# Editing a helical minibinder against a Caldisphaera CBS-domain protein

A tyrosine stood out from one of the target's helices, its ring surrounded in the starting model by side chains from two binder helices. The target was a putative signal-transduction protein from Caldisphaera containing cAMP-binding and CBS domains, and the sequence used may be just one domain of it.

Target: MSSVLSMKVSDFMKKAITTFPNVTIAEIAKIMYENRIGSVVITSPDDKVLGIFTERDLTRVVAEGVPLDKHVGDVMTKNPVLITQSEGLSKAISLMYEKNVRHLPVVDNEGKIKGIISVRDLTSILNKLTSLE

Starting binder, 84 residues: SIARELERLERKANRLIDEADITEEERAENKEIMAELVEAAKKEKDPAKQEALRAAAPLHILALEEGGDEVVQLFRKIRELMNQ

Predicted structure:
Amino acid sequence: MSSVLSMKVSDFMKKAITTFPNVTIAEIAKIMYENRIGSVVITSPDDKVLGIFTERDLTRVVAEGVPLDKHVGDVMTKNPVLITQSEGLSKAISLMYEKNVRHLPVVDNEGKIKGIISVRDLTSILNKLTSLE
Amino acid sequence: SIARELERLERKANRLIDEADITEEERAENKEIMAELVEAAKKEKDPAKQEALRAAAPLHILALEEGGDEVVQLFRKIRELMNQ
């Protein structure tokens, strides 16, 4: 039986929903709501990761009273913890735990966005493996 | 040490299990599975297998922090993989 936790992140990552730093908090919240996702990756025009905006970030900006017409680039988590697509799931779990993050943008060796993996996705993936028997 | 780190992780997991919105039967099962995973990681000699086992406790903590009905099923699956 293969060890599922040593499998590569690229085998399980989801497509990242991306946007640019000049969208507003209201707009990125709508993106998150409409796509039923917990995070959006903010990129440069050449797909380099600049930041991430998560449900935790949304909670924070609302609690801080930040106007919803502010640009997400001003409030996003900059330089988020990243993982490369060839790393194993056990590494992804360790990073999420050690860095206290629930979402990891997945990049190639050039730092370009390739996907995203989250705690919720990991639990769903492991449950699906039991049902595939 | 690995043993000390694992014991710290187990204590954190058990605090979250006590706080989770689950039944008392599920609470006891989760604590039992966590103890089994910690002991397996302490005893495992193969570095690759030990690395995978050591990730199980952090995954449990992360899943408990997310909440949801899948937590118990996840840990039953991890126990199955452990006991092959």

All structures and binding effects here were model predictions, and experiments might show something different.

That tyrosine, target Y97, met binder L9 from helix 1 and P58, I61 and L62 from helix 3. Binder helix 4 lay along target T123, L126 and N127. Each mutant was made from the best design so far, called the parent, and compared with it. All edits were in the binder.

## L59E, A63L and L74V

In helix 3, L59 rested on target I93 and L126, while A63 grazed target V119 and T123. L74 in helix 4 covered target T123 and L126. The mutant was predicted to be damaging and was dropped. It could not be placed reliably on the target, so contacts offered no explanation, though burying a glutamate among hydrophobic residues was a plausible cost.

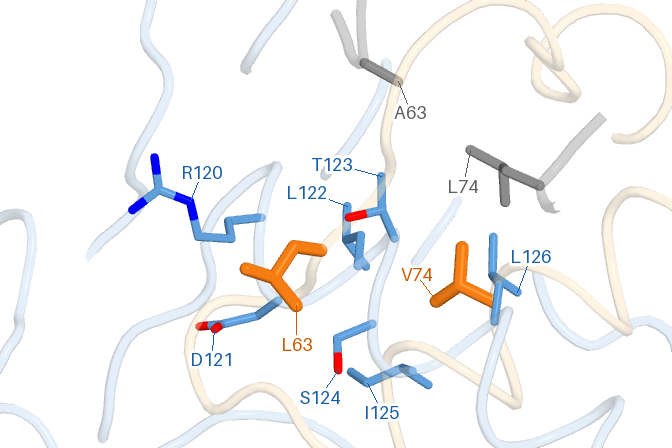
A63L and L74V laid onto the parent's pose near target T123 and L126, with old side chains gray, new ones orange and target residues blue. Throughout, dashed lines are the polar contacts of just the one model drawn; the text follows the consensus of the predictions, so the two can differ.

## P58Y and L62M

Both edits fell in helix 3, where P58 touched target Y97 and L62 sat among target M96, Y97 and V119. The pair was predicted to be strongly advantageous, and this mutant became the parent. The binder shifted: Y58 lay against target S94 and Y97, M62 additionally reached target R102, and E66 left target V119. Tyrosine probably covered more surface and suited the helix better than proline, but neither edit was tested alone.

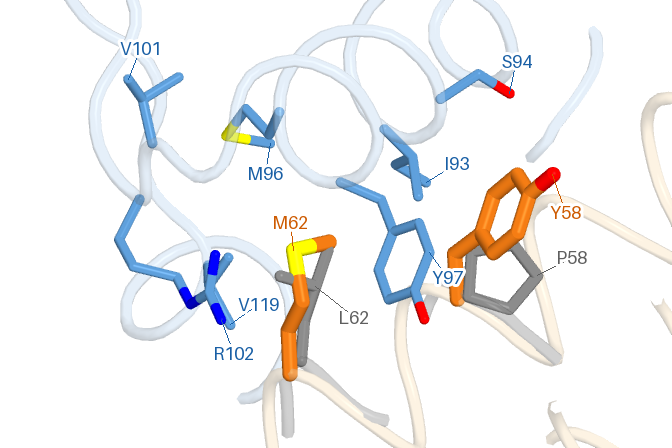
L62M and P58Y beside target S94, M96, Y97, R102 and V119.

## L9F and E51Q

L9 in helix 1 leaned on target Y97, and E51 in helix 3 just reached target K91. Replacing them was predicted to be damaging, so the parent stood. F9 still met target Y97, Q51 brushed target S90 and S94, and binder M62 picked up target I93. These contacts did not explain the setback.

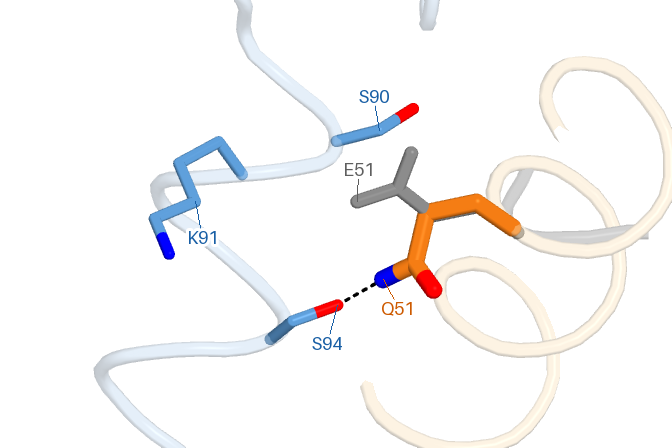
E51Q with target S90, K91 and S94.

## L9V, A40K and M62L

L9 touched target Y97, A40 in helix 2 had no lasting target contact, and M62 met target M96, Y97, R102 and V119. Together the edits were predicted to be advantageous, and all were carried forward. In a shifted pose, V9 only grazed target Y97, L62 gave up target R102, and binder I78 gained target M1. Leucine may have fitted its hydrophobic patch more snugly than flexible methionine, although its share could not be separated.

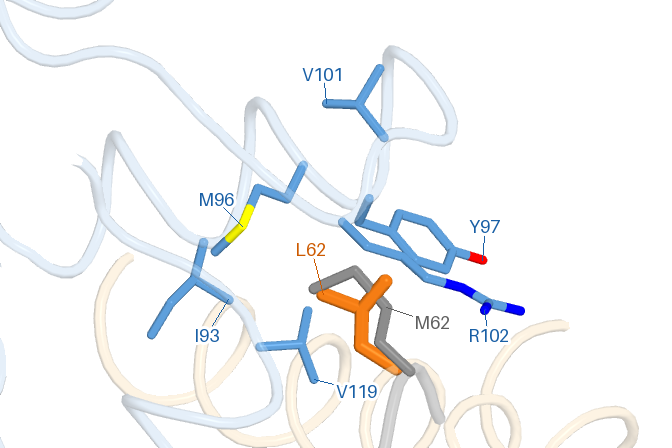
M62L among target M96, Y97, R102 and V119.

## K49I and A52R

Early in helix 3, K49 had no regular partner on the target, while A52 rested on target L5. This mutant was predicted to be damaging and was set aside. I49 reached target M1 and R52 met target L5 and S6, but binder E70 and L74 lost their backbone hydrogen bonds with target N127, and L81 its packing against target M1. Extra bulk here may have pried helix 4 out of place.

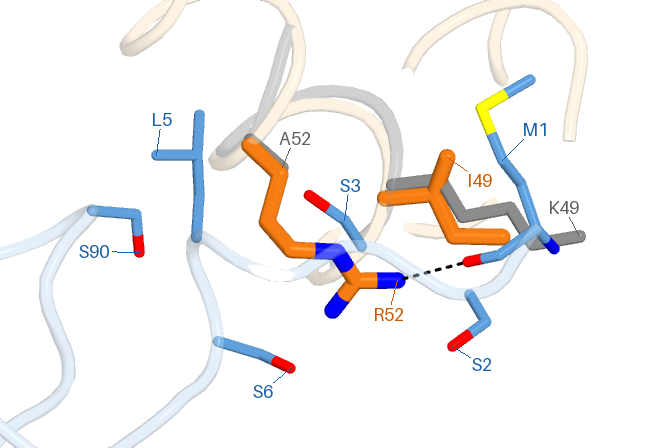
A52R and K49I near target M1, L5 and S6.

## E65F and L74Q

E65 in helix 3 skimmed target R102. L74 covered target T123 and L126 and made a backbone hydrogen bond with N127. The edits were predicted to be severely damaging, and the parent was kept. Neither new residue held a contact, the binder moved, and A52, E70 and I78 lost interactions, although L59 gained target L126. Polar glutamine was probably a poor substitute on a surface that leucine had shielded.

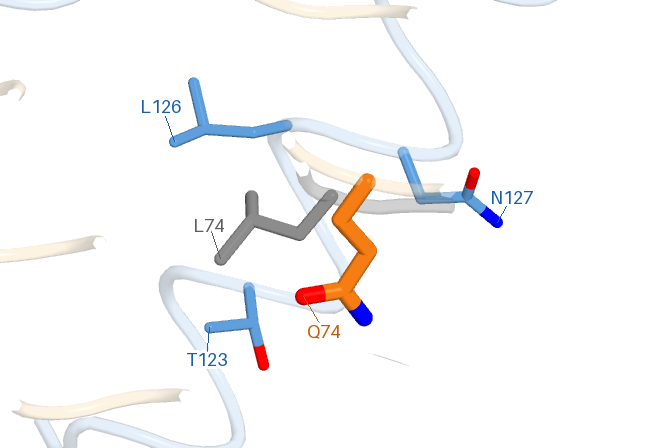
L74Q opposite target T123, L126 and N127.

## L62V and K77Y

L62 filled the space between target M96, Y97 and V119, and K77 in helix 4 lightly touched target L126, N127 and T130. Predicted to be highly damaging, the pair was discarded. V62 no longer reached target M96. Y77 settled against target L5, L126 and T130, while binder E70 lost its bond to target N127 and L74 left target T123. Valine was probably too short, and the new ring may have displaced its neighbours.

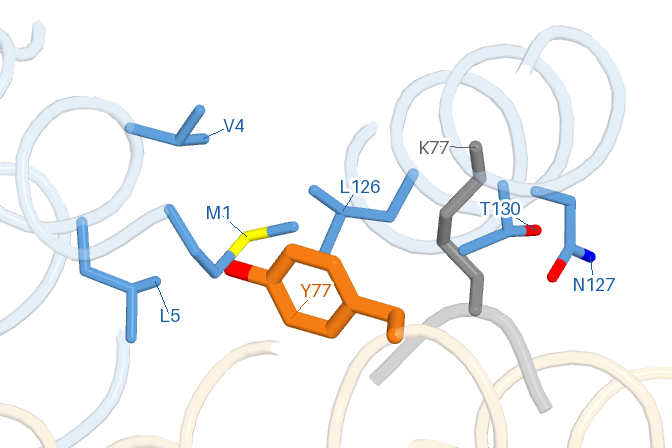
K77Y with target L5, L126, N127 and T130.

## L62G and E70L

This mutant replaced L62, seated on target M96, Y97 and V119, and E70 in helix 4, which had a backbone hydrogen bond with target N127. It was predicted to be severely damaging and went no further. No dependable bound arrangement emerged. Glycine presumably emptied the hydrophobic patch and loosened helix 3, though E70L may also have contributed.

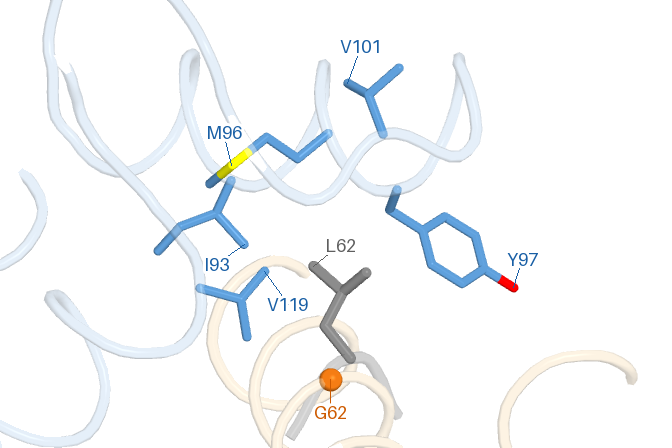
L62G with target M96, Y97 and V119.

## Y58I and L81D

Y58 lay on target S94 and Y97. Late in helix 4, L81 packed against target M1, and their backbones shared a hydrogen bond. The combination was predicted to be damaging, leaving the parent unchanged. I58 met target I93 and Y97, but D81 let go of the target, and helix 4 lost its backbone bonds to target N127. Binder R54 gained a hydrogen bond to target S94, apparently too little to offset a missing ring and a looser helix 4.

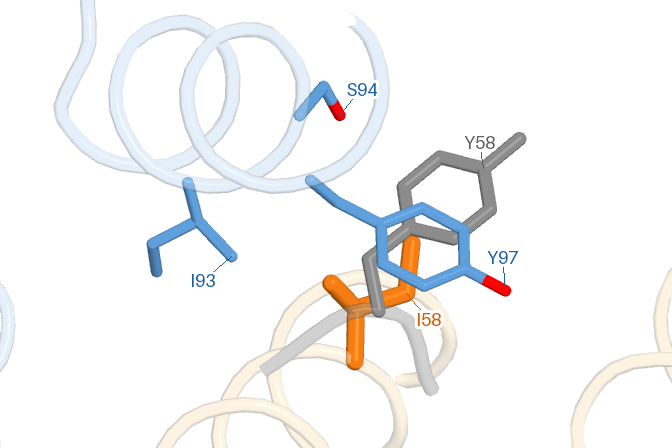
Y58I beside target I93, S94 and Y97.

## A55G and I78L

A55 in helix 3 nestled against target S90 and I93, and I78 in helix 4 touched target M1. These edits were predicted to be strongly damaging and were not kept. G55 scarcely reached target I93, L78 only brushed target L126, and the backbone bonds to target N127 disappeared. Alanine's methyl group likely provided both close packing and helix stability, but the altered branching at position 78 could also have mattered.

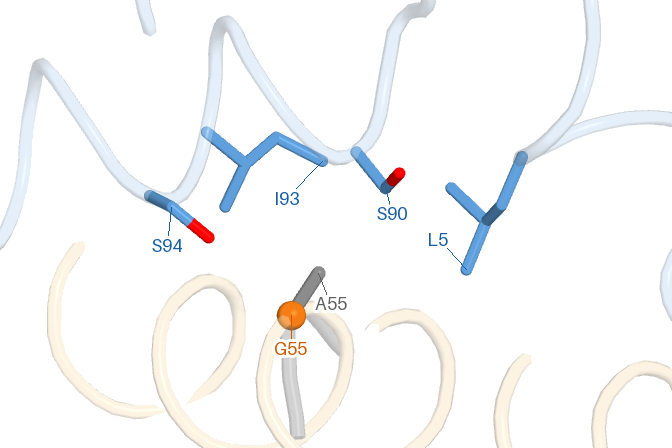
A55G facing target S90 and I93.

## V9F, K49R and Y58A

V9 grazed target Y97, K49 held no target contact, and Y58 covered target S94 and Y97. The mutant was predicted to be very damaging, so the parent stayed. F9 and A58 both touched target Y97, and new polar links joined binder R49, E51 and R54 to target S2, S94 and E98, respectively. Such links compete with water and probably could not repay the loss of the tyrosine's broad face.

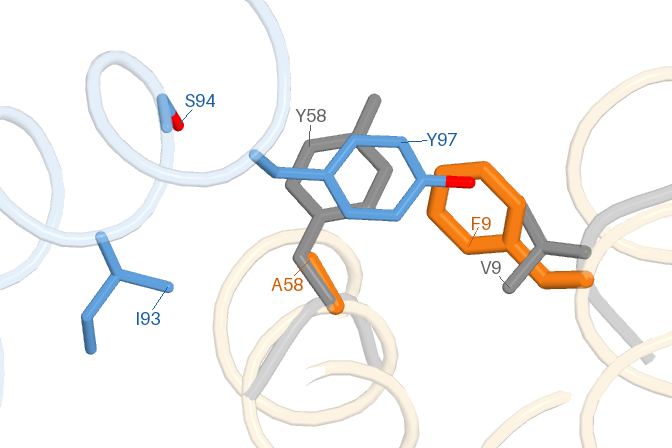
Y58A and V9F around target I93, S94 and Y97.

## L62R, Q73R and L74F

L62 sat on target M96, Y97 and V119. In helix 4, Q73 touched target N127, and L74 engaged target T123, L126 and N127. Changing all three was predicted to be severely damaging, and none was retained. The model found no trustworthy placement. Arginine at position 62 would have brought charge into a hydrophobic patch beside target R102, a likely but unisolated cause.

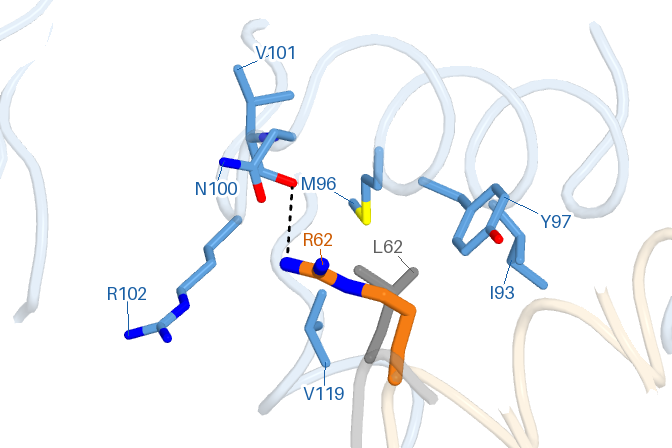
L62R among target M96, Y97, R102 and V119.

## K12N and Q73Y

K12 in helix 1 made glancing contact with target Y97, and Q73 lay against target N127. The pair was predicted to be highly damaging and was dropped. Both new residues kept those partners, and binder V9 and K77 gained packing, but E70 lost its backbone bond to target N127. The ring may have disturbed that asparagine, though such modest changes hardly explained so large an effect.

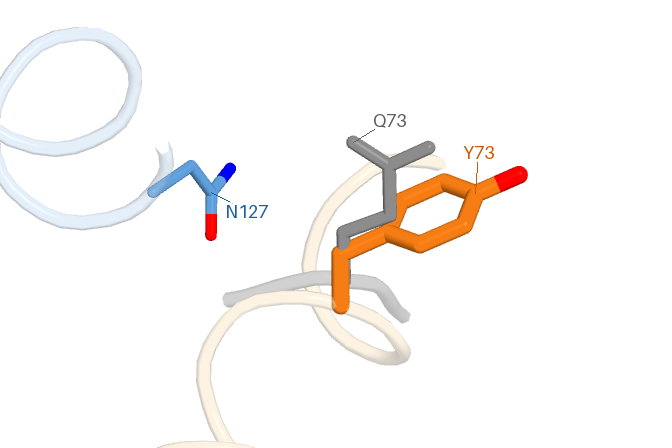
Q73Y next to target N127.

## R4E and Q50R

Neither R4 in helix 1 nor Q50 in helix 3 consistently touched the target. Their replacement was predicted to be damaging, and the parent remained. The new residues also stayed clear, and no contact change accounted for the result. Altered charge interactions within the binder were one possibility.

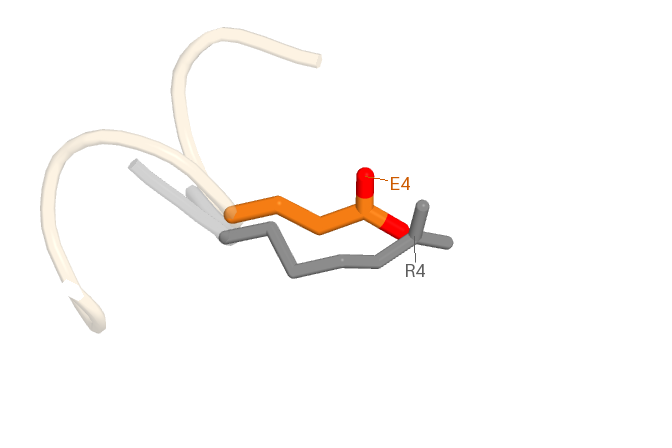
R4E, with no target residue near enough to be drawn.

## E70L and M82Q

At opposite ends of helix 4, E70 made its backbone bond with target N127 and M82 brushed target M1. The edits were predicted to be strongly damaging and were left behind. Q82 packed against target M1, but L70 only skimmed target N127, and binder L74 lost its bond to that residue too. A weakened hold on the asparagine seemed the likeliest cost.

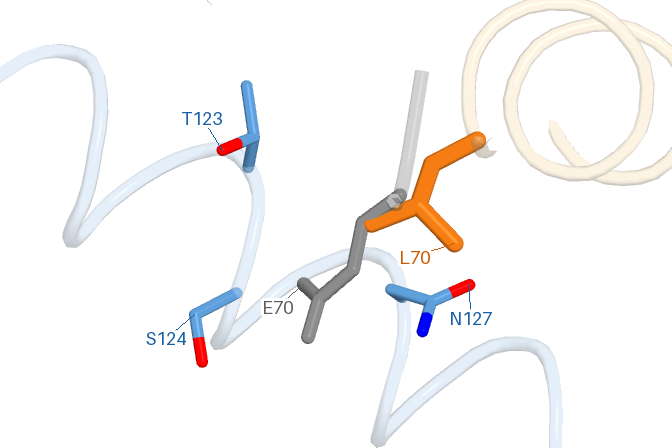
E70L near target T123, S124 and N127.

## V9L and H60L

V9 lay at the edge of target Y97, while H60 in helix 3 had no persistent target contact. This mutant was predicted to be strongly advantageous and took over as parent. The restored L9 packed against target Y97, binder L59 gained target L122, and K77 settled on target N127. L60 remained off the interface, where it may have improved the binder's own packing. The two contributions were not separated.

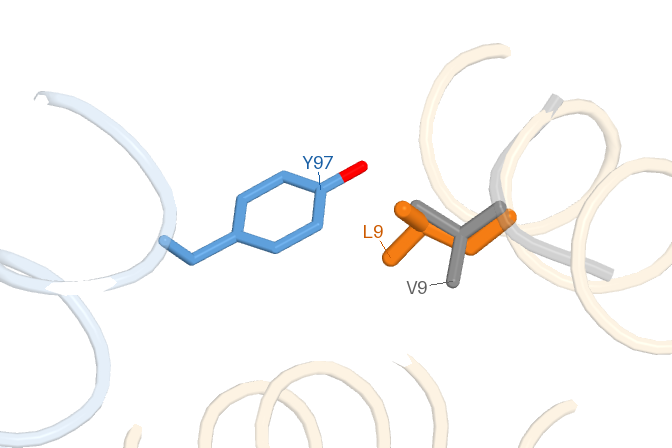
V9L beside target Y97.

## A52Q and L74Y

In the new parent, A52 touched target S2 and L5, and L74 engaged target T123, L126 and N127. Enlarging both was predicted to be damaging, so neither edit was kept. Q52 added a hydrogen bond to the backbone of target S2. Y74 preserved leucine's packing partners, but binder positions 70, 73 and 74 lost interactions with target N127, and L62 left target M96. The ring was perhaps too bulky for this seam.

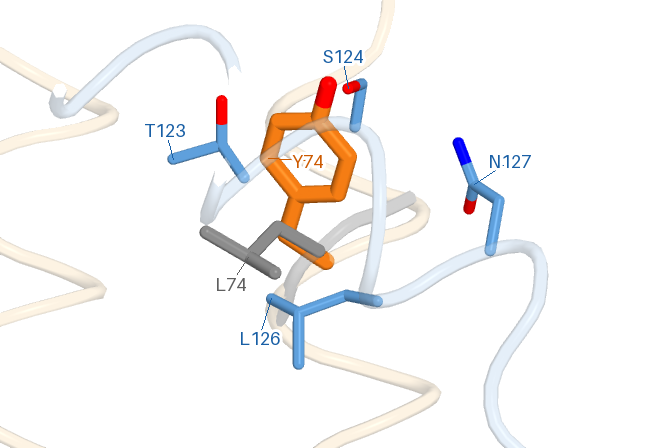
L74Y against target T123, L126 and N127.

## L62E and Q73N

L62 again occupied the patch of target M96, Y97 and V119, and Q73 rested on target N127. The mutant was predicted to be severely damaging and was discarded. E62 formed a salt bridge with target R102 but lost target M96, while N73 hydrogen-bonded to target N127. The bridge probably did not compensate for stripping water from a carboxylate in nonpolar surroundings.

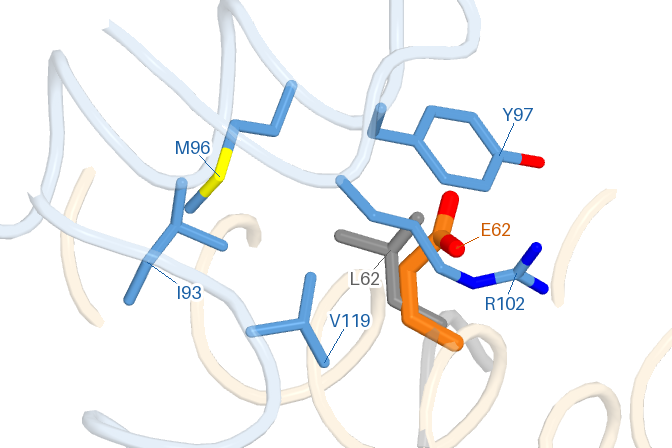
L62E with target M96, Y97, R102 and V119.

## L62M, K77Y and M82Y

L62 met target M96, Y97 and V119, K77 lay on target N127 and hydrogen-bonded to the backbone of target L129, and M82 grazed target M1. The set was predicted to be damaging, and the parent held. M62 added target R102, Y77 covered target L126, L129 and T130, and Y82 reached target L5. Binder A52 and A56 lost their packing on the target's N-terminal segment, suggesting that the new rings had pushed it away from helix 3.

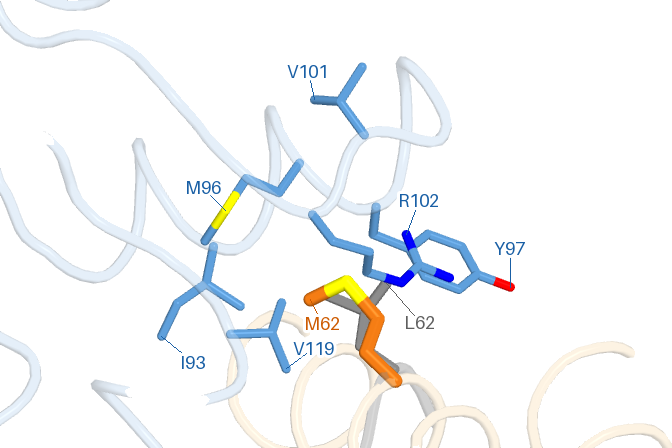
L62M beside target M96, Y97, R102 and V119.

## The design carrying A40K, P58Y and H60L

The best design overall came from the V9L and H60L mutant and was predicted to be far better than the start. Positions 9 and 62 had returned to leucine, leaving A40K, P58Y and H60L as the net edits.

Final binder: SIARELERLERKANRLIDEADITEEERAENKEIMAELVEKAKKEKDPAKQEALRAAAYLLILALEEGGDEVVQLFRKIRELMNQ

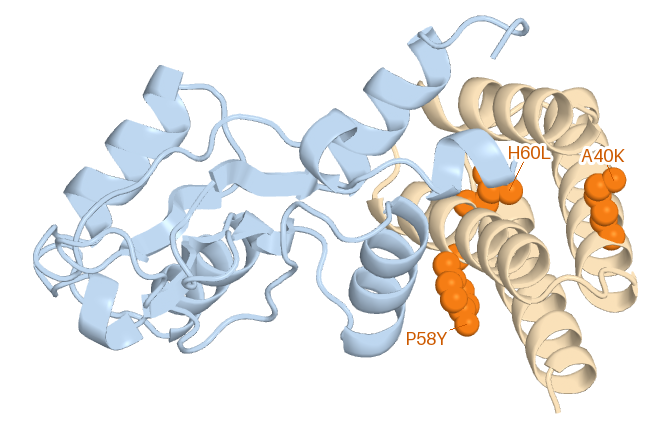
The final complex, with the target pale blue, the binder pale orange and side chains that differ from the start as orange spheres.

## What this target wanted from a binder

The predictions favored a largely nonpolar cradle for target Y97, built from binder L9, Y58, I61 and L62. Position 62 suited a hydrophobic side chain long enough to reach target M96 and V119: leucine and methionine appeared in improved designs, whereas valine, glycine, arginine and glutamate appeared only in severely damaging mutants. Alanines at 52 and 55 and leucine at 59 extended this face, and E66 paired with target R102 and R120 at its rim.

On helix 4, the models preferred leucine at 74 over target T123 and L126, polar E70, Q73 and K77 around target N127, and aliphatic I78 and L81 against target M1. Because edits always came in groups, these preferences remained inferences. Taken together, the predictions argued against glycine in helix 3, charge in the hydrophobic patches, and bulky additions that gained local contacts while loosening the hold on target N127 or the target's N-terminal segment.